# Mutations in a minibinder against a Cetobacterium DUF306 protein

The target is a DUF306 domain-containing protein from Cetobacterium.

Target sequence: MKKLLLFLITTMLFVGCFGKKEDISSQIIGNTYILQGVLPESEIDINFEKDKVSGTSSVNRYFANYTLEGNKISIQEPGSTRMMGPENLMIQEQEYLKNLKDSKEIEVTKDGIILLTNSGVKLNFVKK

Starting binder: GEEELIELVKYLMREMQPEVTEEDLDEAVRIIRRLSPEEKAELLALAQRVLELLEAAEGEGEEAMRPARDAFAEMYEFLREHANQ

Backbone model:
């Protein structure tokens, strides 16, 4: 029993050290992802470049620098256009940009990505 | 010409962005003045598209504004991409 557990641990460590898994950066760069659960007649999306994200944040277009270490993501304060739209779409936009800046982890899923925030909000995106 | 393009872009920035500052407008002017003739033609086409969509949206309700906002965002990205020439 101890020898089997040690073998499994060693095997997992060996696979992890030489793992064939691509890092998250290589899986997301060049892709655009569409946020789910948004208000009708609006779109929220995120496009990943090497060190920058951009997209539509409901009414405006936004852009931000980011860093990614493993699955830990840090997104800097977004800049954006400053157009006005309906109040509900503006509220949605403000909440999205707030949650985007509060993101701490990224998960690649079968159909897209999830951004997890420090507050516990999950932003569920589907690949475009 | 260049001055007409500048005035059109400044008009659209003011129209679409109620809180736009004079510094924002001045930066847009600096960018436009550095553009090549081909890039100015591209910006003009983008700006004319925004104007066309704004006119089409007049009196048509908020749903009609979405295309104008999308076109403006496209024009804005063009300027932003050329800010670091």
């Amino acid at each position: 029993m101890k020898k089997l557990l040690l073998f499994l641990i060693t095997t997992m460590l060996f696979v992890g050290c030489f793992g064939k898994k691509e890092d998250i950066s290589s899986q997301i760069i060049g892709n655009t992802y569409i946020l789910q659960g948004v208000l009708p007649e609006s779109e929220i999306d995120i496009n990943f470049e090497k060190d920058k994200v951009s997209g539509t944040s409901s009414v405006n277009r936004y852009f931000a620098n980011y860093t990614l270490e493993g699955n830990k993501i840090s997104i800097q304060e977004p800049g954006s256009t400053r157009m006005m739209g309906p109040e509900n779409l503006m509220i949605q936009e403000q909440e999205y940009l707030k949650n985007l800046k509060d993101s701490k982890e990224i998960e690649v899923t079968k159909d897209g990505i999830i951004l997890l925030t420090n507050s516990g909000v999950k932003l569920n995106f589907v690949k475009k | 010409g260049e001055e007409e393009l500048i005035e059109l872009v400044k008009y659209l920035m003011r129209e679409m962005q109620p809180e736009v500052t004079e510094e924002d407008l001045d930066e847009a002017v600096r960018i436009i003045r550095r553009l090549s003739p081909e890039e100015k033609a591209e910006l003009l086409a983008l700006a004319q598209r925004v104007l066309e969509l704004l006119e089409a949206a007049e009196g048509e309700g908020e749903e009609a504004m979405r295309p104008a906002r999308d076109a403006f965002a496209e024009m804005y990205e063009f300027l932003r991409e050329h800010a670091n020439q």

All structures and effects described here are computed, and none has been confirmed by experiment.

## Trial 1: Q17→D

Q17, in a binder loop, rests against target R82 and hydrogen-bonds to its backbone. Replacing it with aspartate is predicted to be deleterious, so the starting design remains the parent. The variant has no reliable pose, but aspartate is shorter and lacks an amide donor, which may cost it the bond.

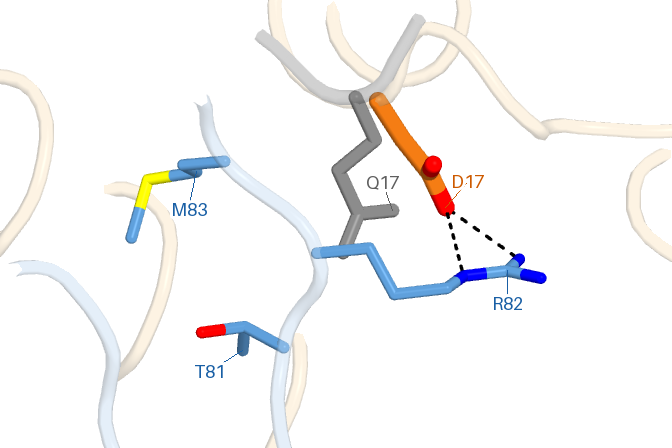
Q17→D beside target T81, R82 and M83, with the old side chain gray, the new one orange and target residues blue. Only one of the repeated predictions is pictured each time, with dashes for its possible hydrogen bonds; the text follows the consensus of the predictions, so the two can differ.

## Trial 2: E74→D

E74, on binder helix 4, has no stable contact with the target. Shortening it to aspartate is predicted to be strongly beneficial. D74 forms a salt bridge with target R61, probably because the shorter chain positions the same charge better. This variant becomes the parent.

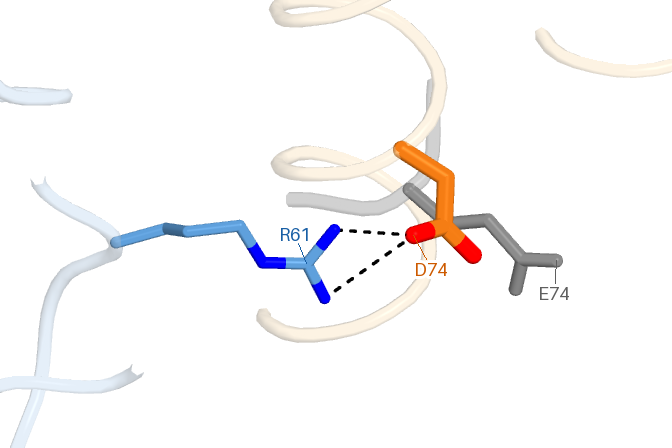
E74→D beside target R61.

## Trial 3: R80→W

Binder R80, late in helix 4, lies against target F63. Tryptophan here is predicted to be deleterious. It touches target K52, F63 and A64, and nearby binder residues gain contacts, but binder M16 and E62 lose target M83 and P86, respectively. Those distant losses may outweigh the local gains.

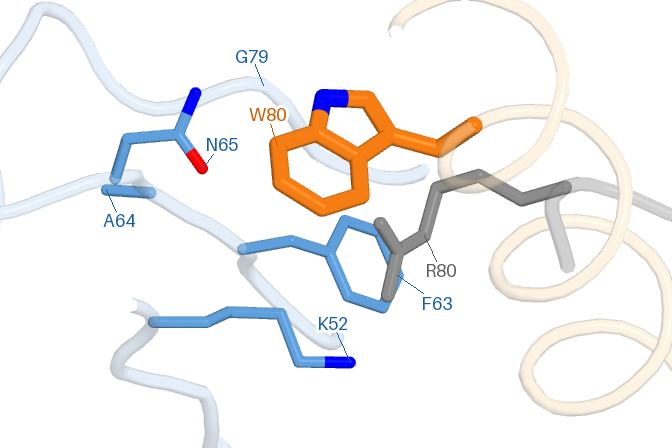
R80→W with target K52, F63 and A64.

## Trial 4: Q17→D

Aspartate again replaces the loop glutamine bonded to target R82, now in the parent carrying D74. The mutation is predicted to be strongly deleterious. No dependable pose emerges, so loss of the backbone bond remains only a plausible cause.

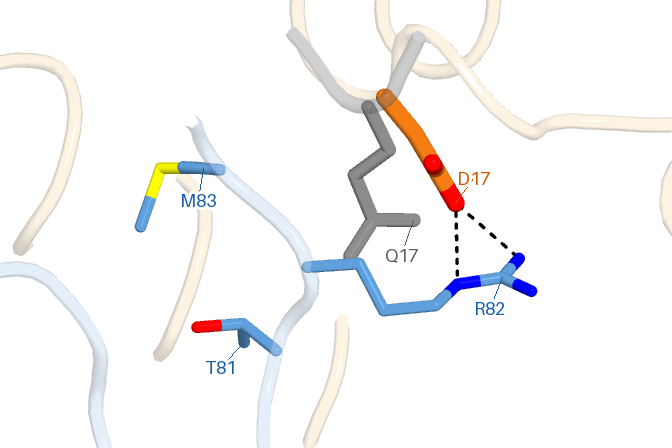
Q17→D near target T81, R82 and M83.

## Trial 5: E77→D

Binder E77 leans on target R61 from helix 4. Removing one methylene is predicted to be highly deleterious. Aspartate may be too short to keep that contact, though the variant cannot be placed with confidence.

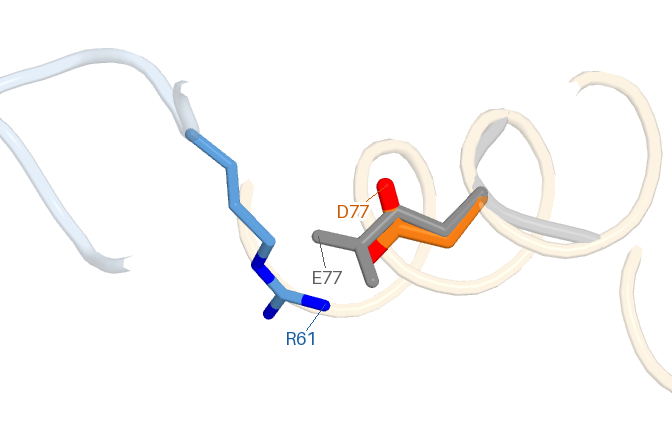
E77→D near target R61, with the variant laid onto the parent's pose.

## Trial 6: V20→P

V20 sits in the binder loop without a lasting target contact. The predicted effect of proline is strongly deleterious. The pose is uncertain and contacts offer no explanation, although proline could distort the loop that presents Q17.

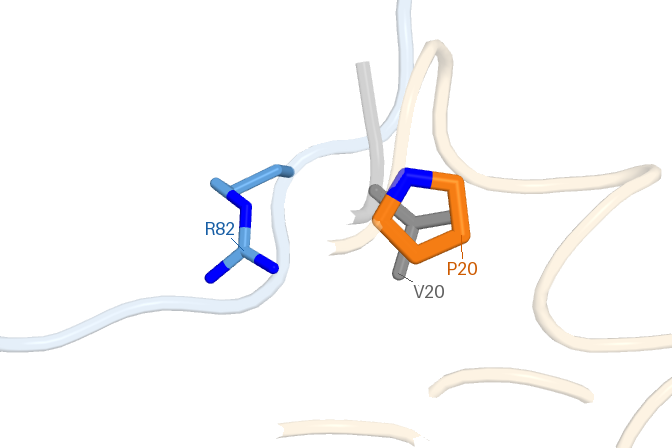
V20→P near target R82.

## Trial 7: Q17→Y/P18→I/R80→Y

Binder loop residues Q17 and P18 meet target R82 and M84, respectively, while helical R80 meets target F63. Together, the mutations are predicted to be strongly deleterious.

Y17 and I18 spread along target residues 81–84, with a new backbone bond from I18 to R82. However, the glutamine's bond disappears, Y80 finds no steady partner, and binder Y76 leaves target F63 and T81. No single mutation can be assigned the blame.

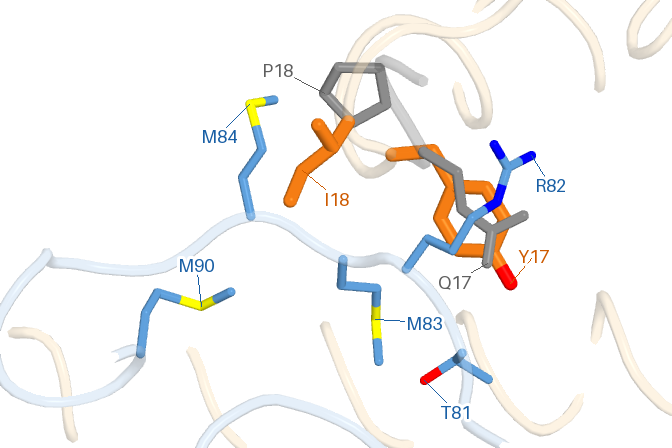
Q17→Y/P18→I with target T81, R82, M83 and M84.

## Trial 8: D74→Q

On helix 4, binder D74 pairs with target R61. Glutamine in its place is predicted to be markedly deleterious. Q74 holds no stable contact. Since glutamate also lacks one, the position seems to need both negative charge and short reach.

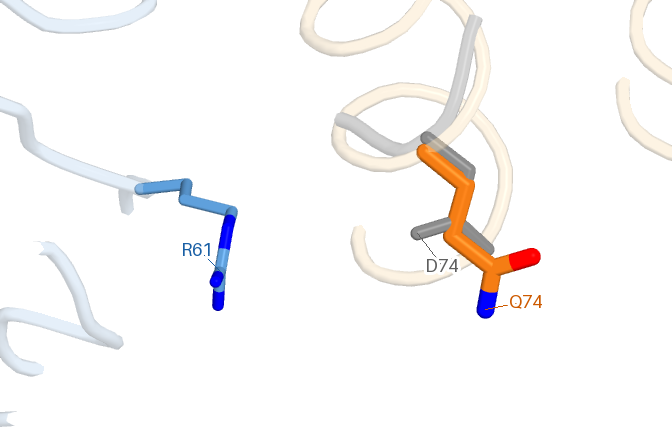
D74→Q beside target R61.

## Trial 9: Q17→N

Asparagine shortens binder Q17 while keeping the amide group that bonds to the backbone of target R82. The change is predicted to be strongly deleterious. The pose is unresolved, but the result suggests that length matters even when the chemistry is preserved.

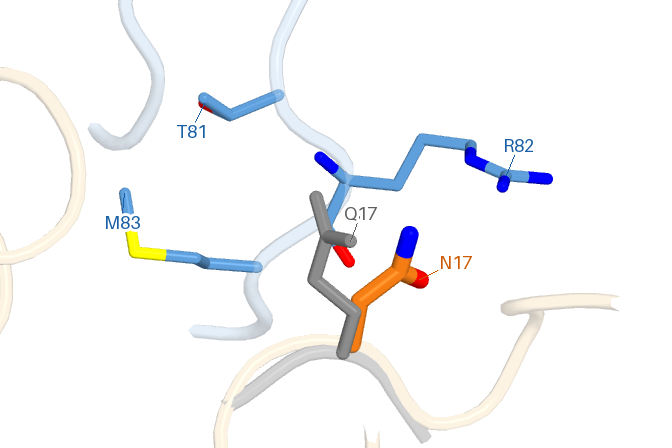
Q17→N near target T81, R82 and M83, superimposed on the parent's pose.

## Trial 10: E62→W

Binder E62, early in helix 4, touches target P86. Tryptophan is predicted to be beneficial here. W62 covers target V59, G85, P86 and L89 and hydrogen-bonds to the backbone of target E41, while binder Y76 gains a bond to the backbone of target S80. A broad ring probably suits this largely nonpolar patch better than a carboxylate. W62 joins D74 in the parent.

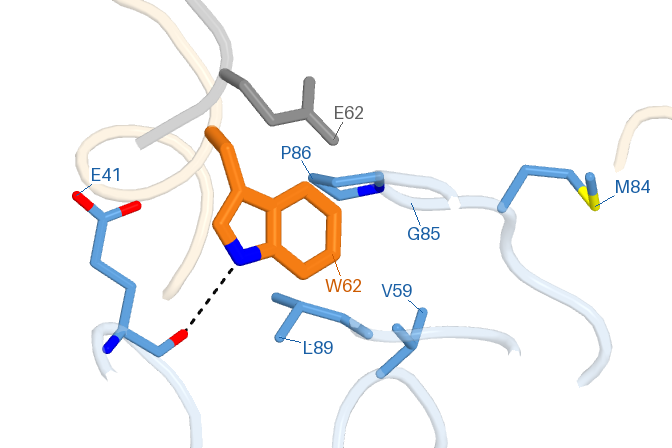
E62→W among target E41, V59, G85, P86 and L89.

## Trial 11: Q17→Y

Tyrosine alone now replaces binder Q17, the loop's partner for target R82. The prediction is a strongly deleterious effect. With no trustworthy pose, one can only infer that the ring cannot reproduce glutamine's bonding geometry.

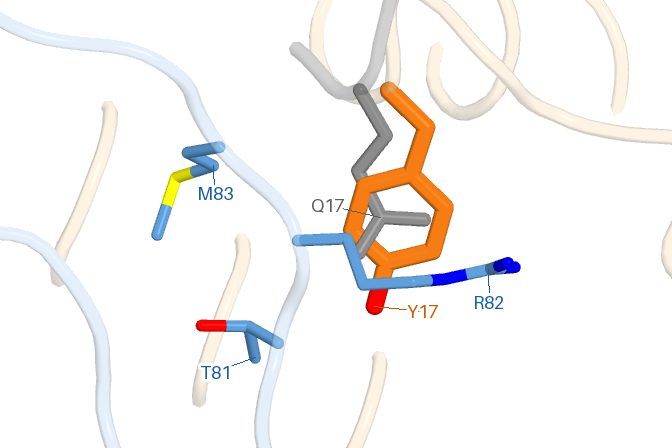
Q17→Y beside target T81, R82 and M83.

## Trial 12: R66→Y

R66, on binder helix 4, only grazes target E43. Its mutation to tyrosine is predicted to be highly deleterious. Y66 contacts target T56 and bonds to the backbones of target E43 and S58. Meanwhile binder Q17 loses its hydrogen bond, and binder F72 and A73 leave target M83 and R61. The new contacts may pull the binder away from more valuable ones.

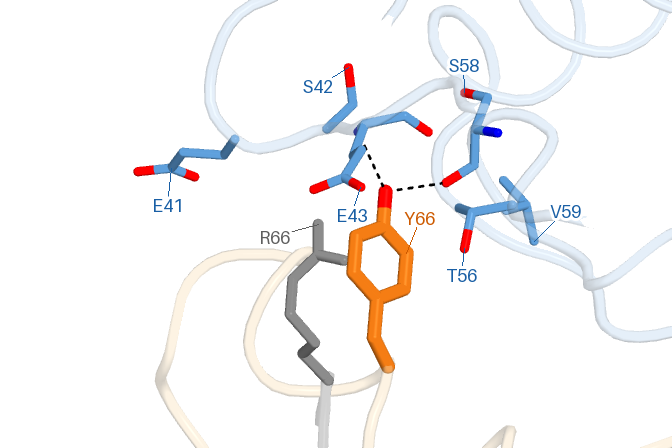
R66→Y with target E43, T56 and S58.

## Trial 13: W62→M/E77→M/R80→F

These three helix 4 residues contact, in order, the target's P86 patch, R61 and F63. Their joint replacement is predicted to be strongly deleterious. M62 keeps only target G85 and P86, M77 touches target R61 and F63, and F80 has no steady contact. Binder Y76 also loses target F63 and S80. Reduced packing is a likely cause, though the mutations' effects cannot be separated.

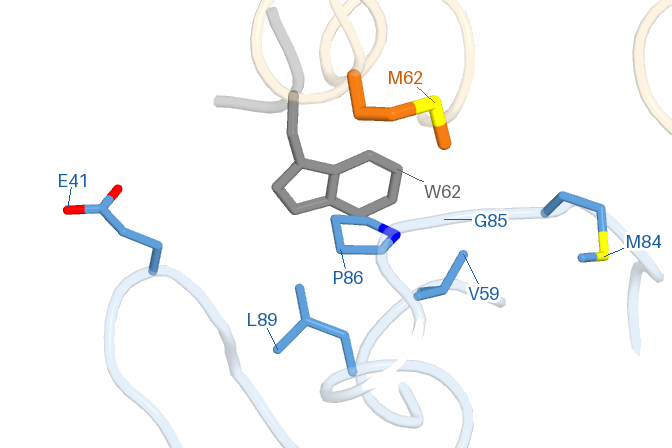
W62→M with target V59, G85, P86 and L89.

## Trial 14: P18→Y/R80→W/A83→R

Binder P18 touches target M84, binder R80 touches target F63, and A83, just past helix 4, has no stable partner. The combination is predicted to be beneficial, and all three mutations enter the parent.

Y18 makes a backbone-to-backbone bond with target R82 and lies against M83, M84 and M90, methionines well suited to an aromatic ring. W80 covers target K52, F63 and A64, and R83 hydrogen-bonds to target N65. Binder E19 and E77 gain polar links to target R82 and K52, respectively. Given trial 3, W80 may depend on its new context, or the other mutations may offset its cost.

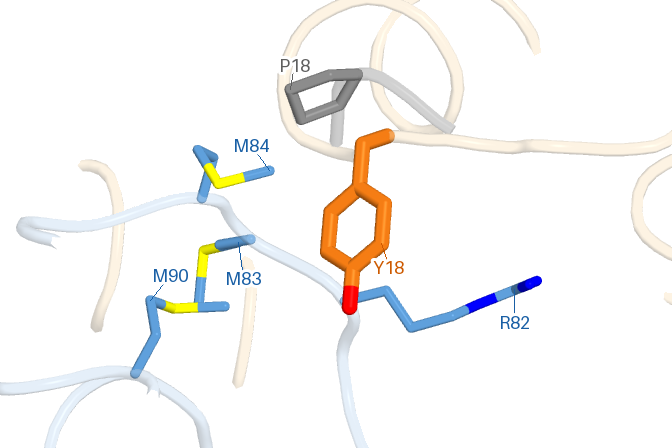
P18→Y with target R82, M83, M84 and M90.

## Trial 15: D24→Y

From helix 2, binder D24 forms a salt bridge with target R82. Substituting tyrosine is predicted to be deleterious. Y24 still lies against the arginine, but packing apparently does not make up for the lost charge pair.

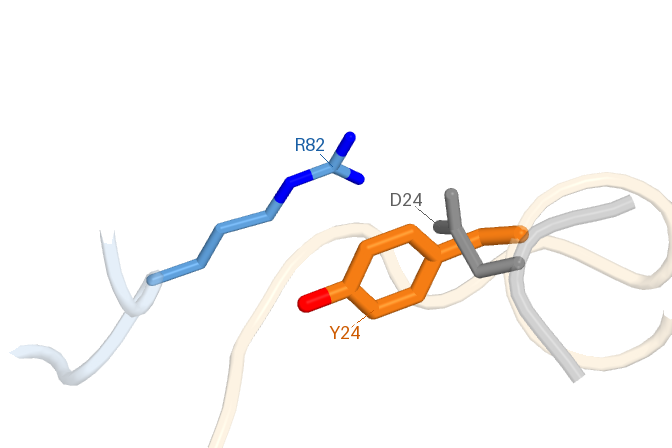
D24→Y beside target R82.

## Trial 16: Q17→D/Y76→N/R83→T

Binder Q17 and R83 bond to target R82 and N65, respectively, and Y76 on helix 4 spans target F63, S80 and T81. This set is predicted to be strongly deleterious. D17 trades the backbone bond for a salt bridge to target R82, N76 retains only target T81, and T83 loses contact. The new charge pair seems insufficient against the combined losses.

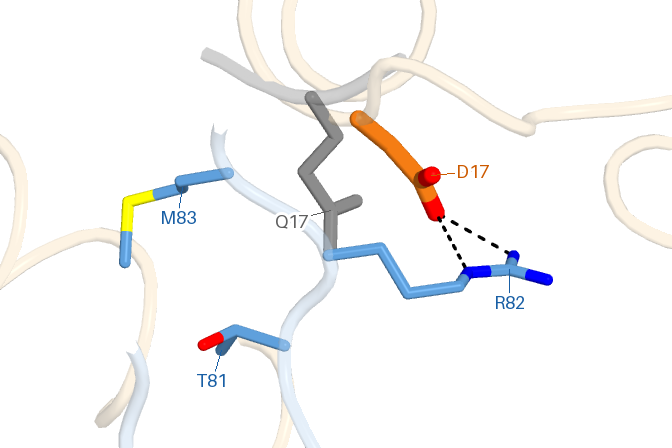
Q17→D with target T81, R82 and M83.

## Trial 17: Q17→Y/Y18→K/E81→R

Binder Q17 and Y18 hold the target's R82 loop, while E81 on helix 4 pairs with target K52. A strongly deleterious effect is predicted for the three together. Y17 lacks the glutamine's bond, and K18 keeps its backbone bond but packs only against target M84. R81 switches to target E49, and binder E77 and R83 lose their links to target K52 and N65. Losses in either region could be responsible.

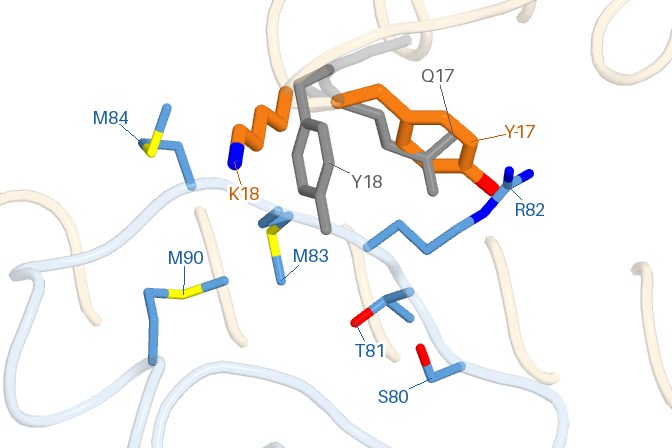
Q17→Y/Y18→K with target R82, M83, M84 and M90.

## Trial 18: D24→Q/E63→N/W80→F

Binder D24 pairs with target R82. On helix 4, E63 brushes target E41, and W80 covers target K52, F63 and A64. Changing all three is predicted to be deleterious. Q24 and N63 make only marginal contact, F80 keeps just target F63, and both salt bridges to target K52 vanish. Lost charge pairing and the smaller ring may each contribute.

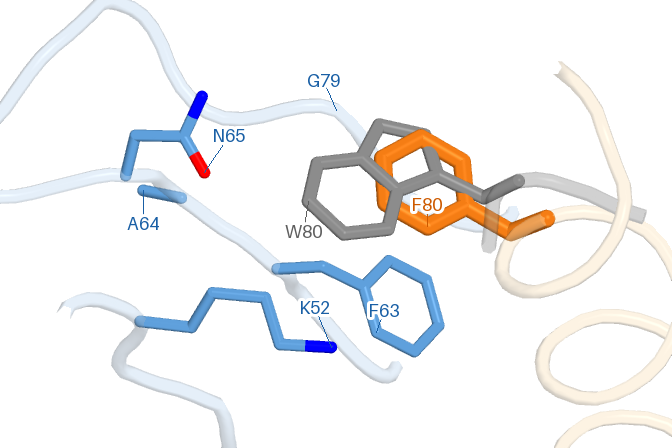
W80→F with target K52, F63 and A64.

## Trial 19: M16→N

M16, on binder helix 1, makes glancing contact with target R82 and M83. Asparagine is predicted to be deleterious. Its contacts are equally faint and do not explain the result; methionine may instead support the binder's own fold.

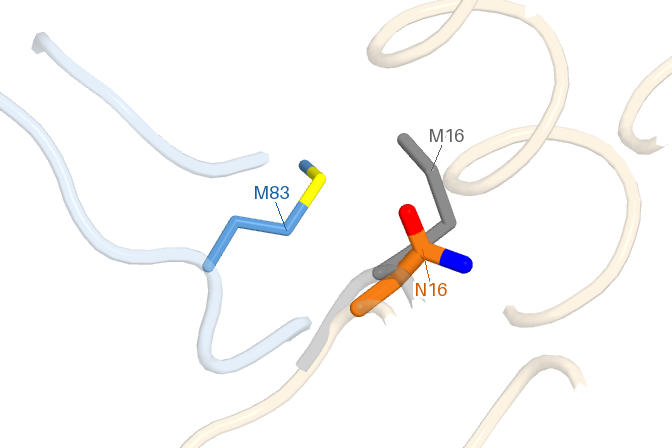
M16→N near target M83.

## The design carrying P18→Y/E62→W/E74→D/R80→W/A83→R

The best design is that of trial 14. Its interface is confidently modelled, and its mutations together are predicted to be strongly beneficial relative to the start.

Final binder: GEEELIELVKYLMREMQYEVTEEDLDEAVRIIRRLSPEEKAELLALAQRVLELLEAAEGEGWEAMRPARDAFADMYEFLWEHRNQ

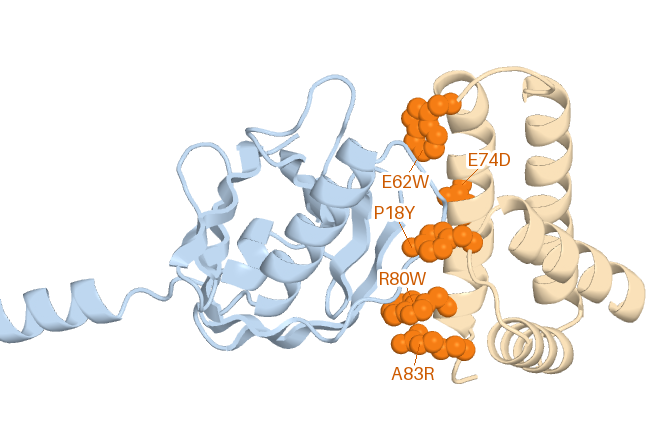
The final complex, with the target pale blue, the binder pale orange and side chains that differ from the start as orange spheres.

## What the predictions favor

At the target's R82 loop, the predictions favor backbone recognition backed by charge and packing. The binder supplies glutamine at 17, aspartate at 24 and, as part of a combination, tyrosine at 18 against the target's methionines.

Along binder helix 4, they favor tryptophan at 62 over the target's P86 patch and a short acid at 74 facing target R61. Glutamates at 77 and 81 pair with target K52, while binder F72, Y76 and W80 cover target M83, T81 and F63, and binder R83 reaches target N65. Support for W80 and R83 comes only from combined mutations.

The predictions disfavor aspartate, asparagine or tyrosine at binder position 17, asparagine at 16, proline at 20, a shorter acid at 77, and loss of charge at 24 or 74. They also caution against bulky additions, such as tyrosine at 66, that gain local contacts while displacing established ones.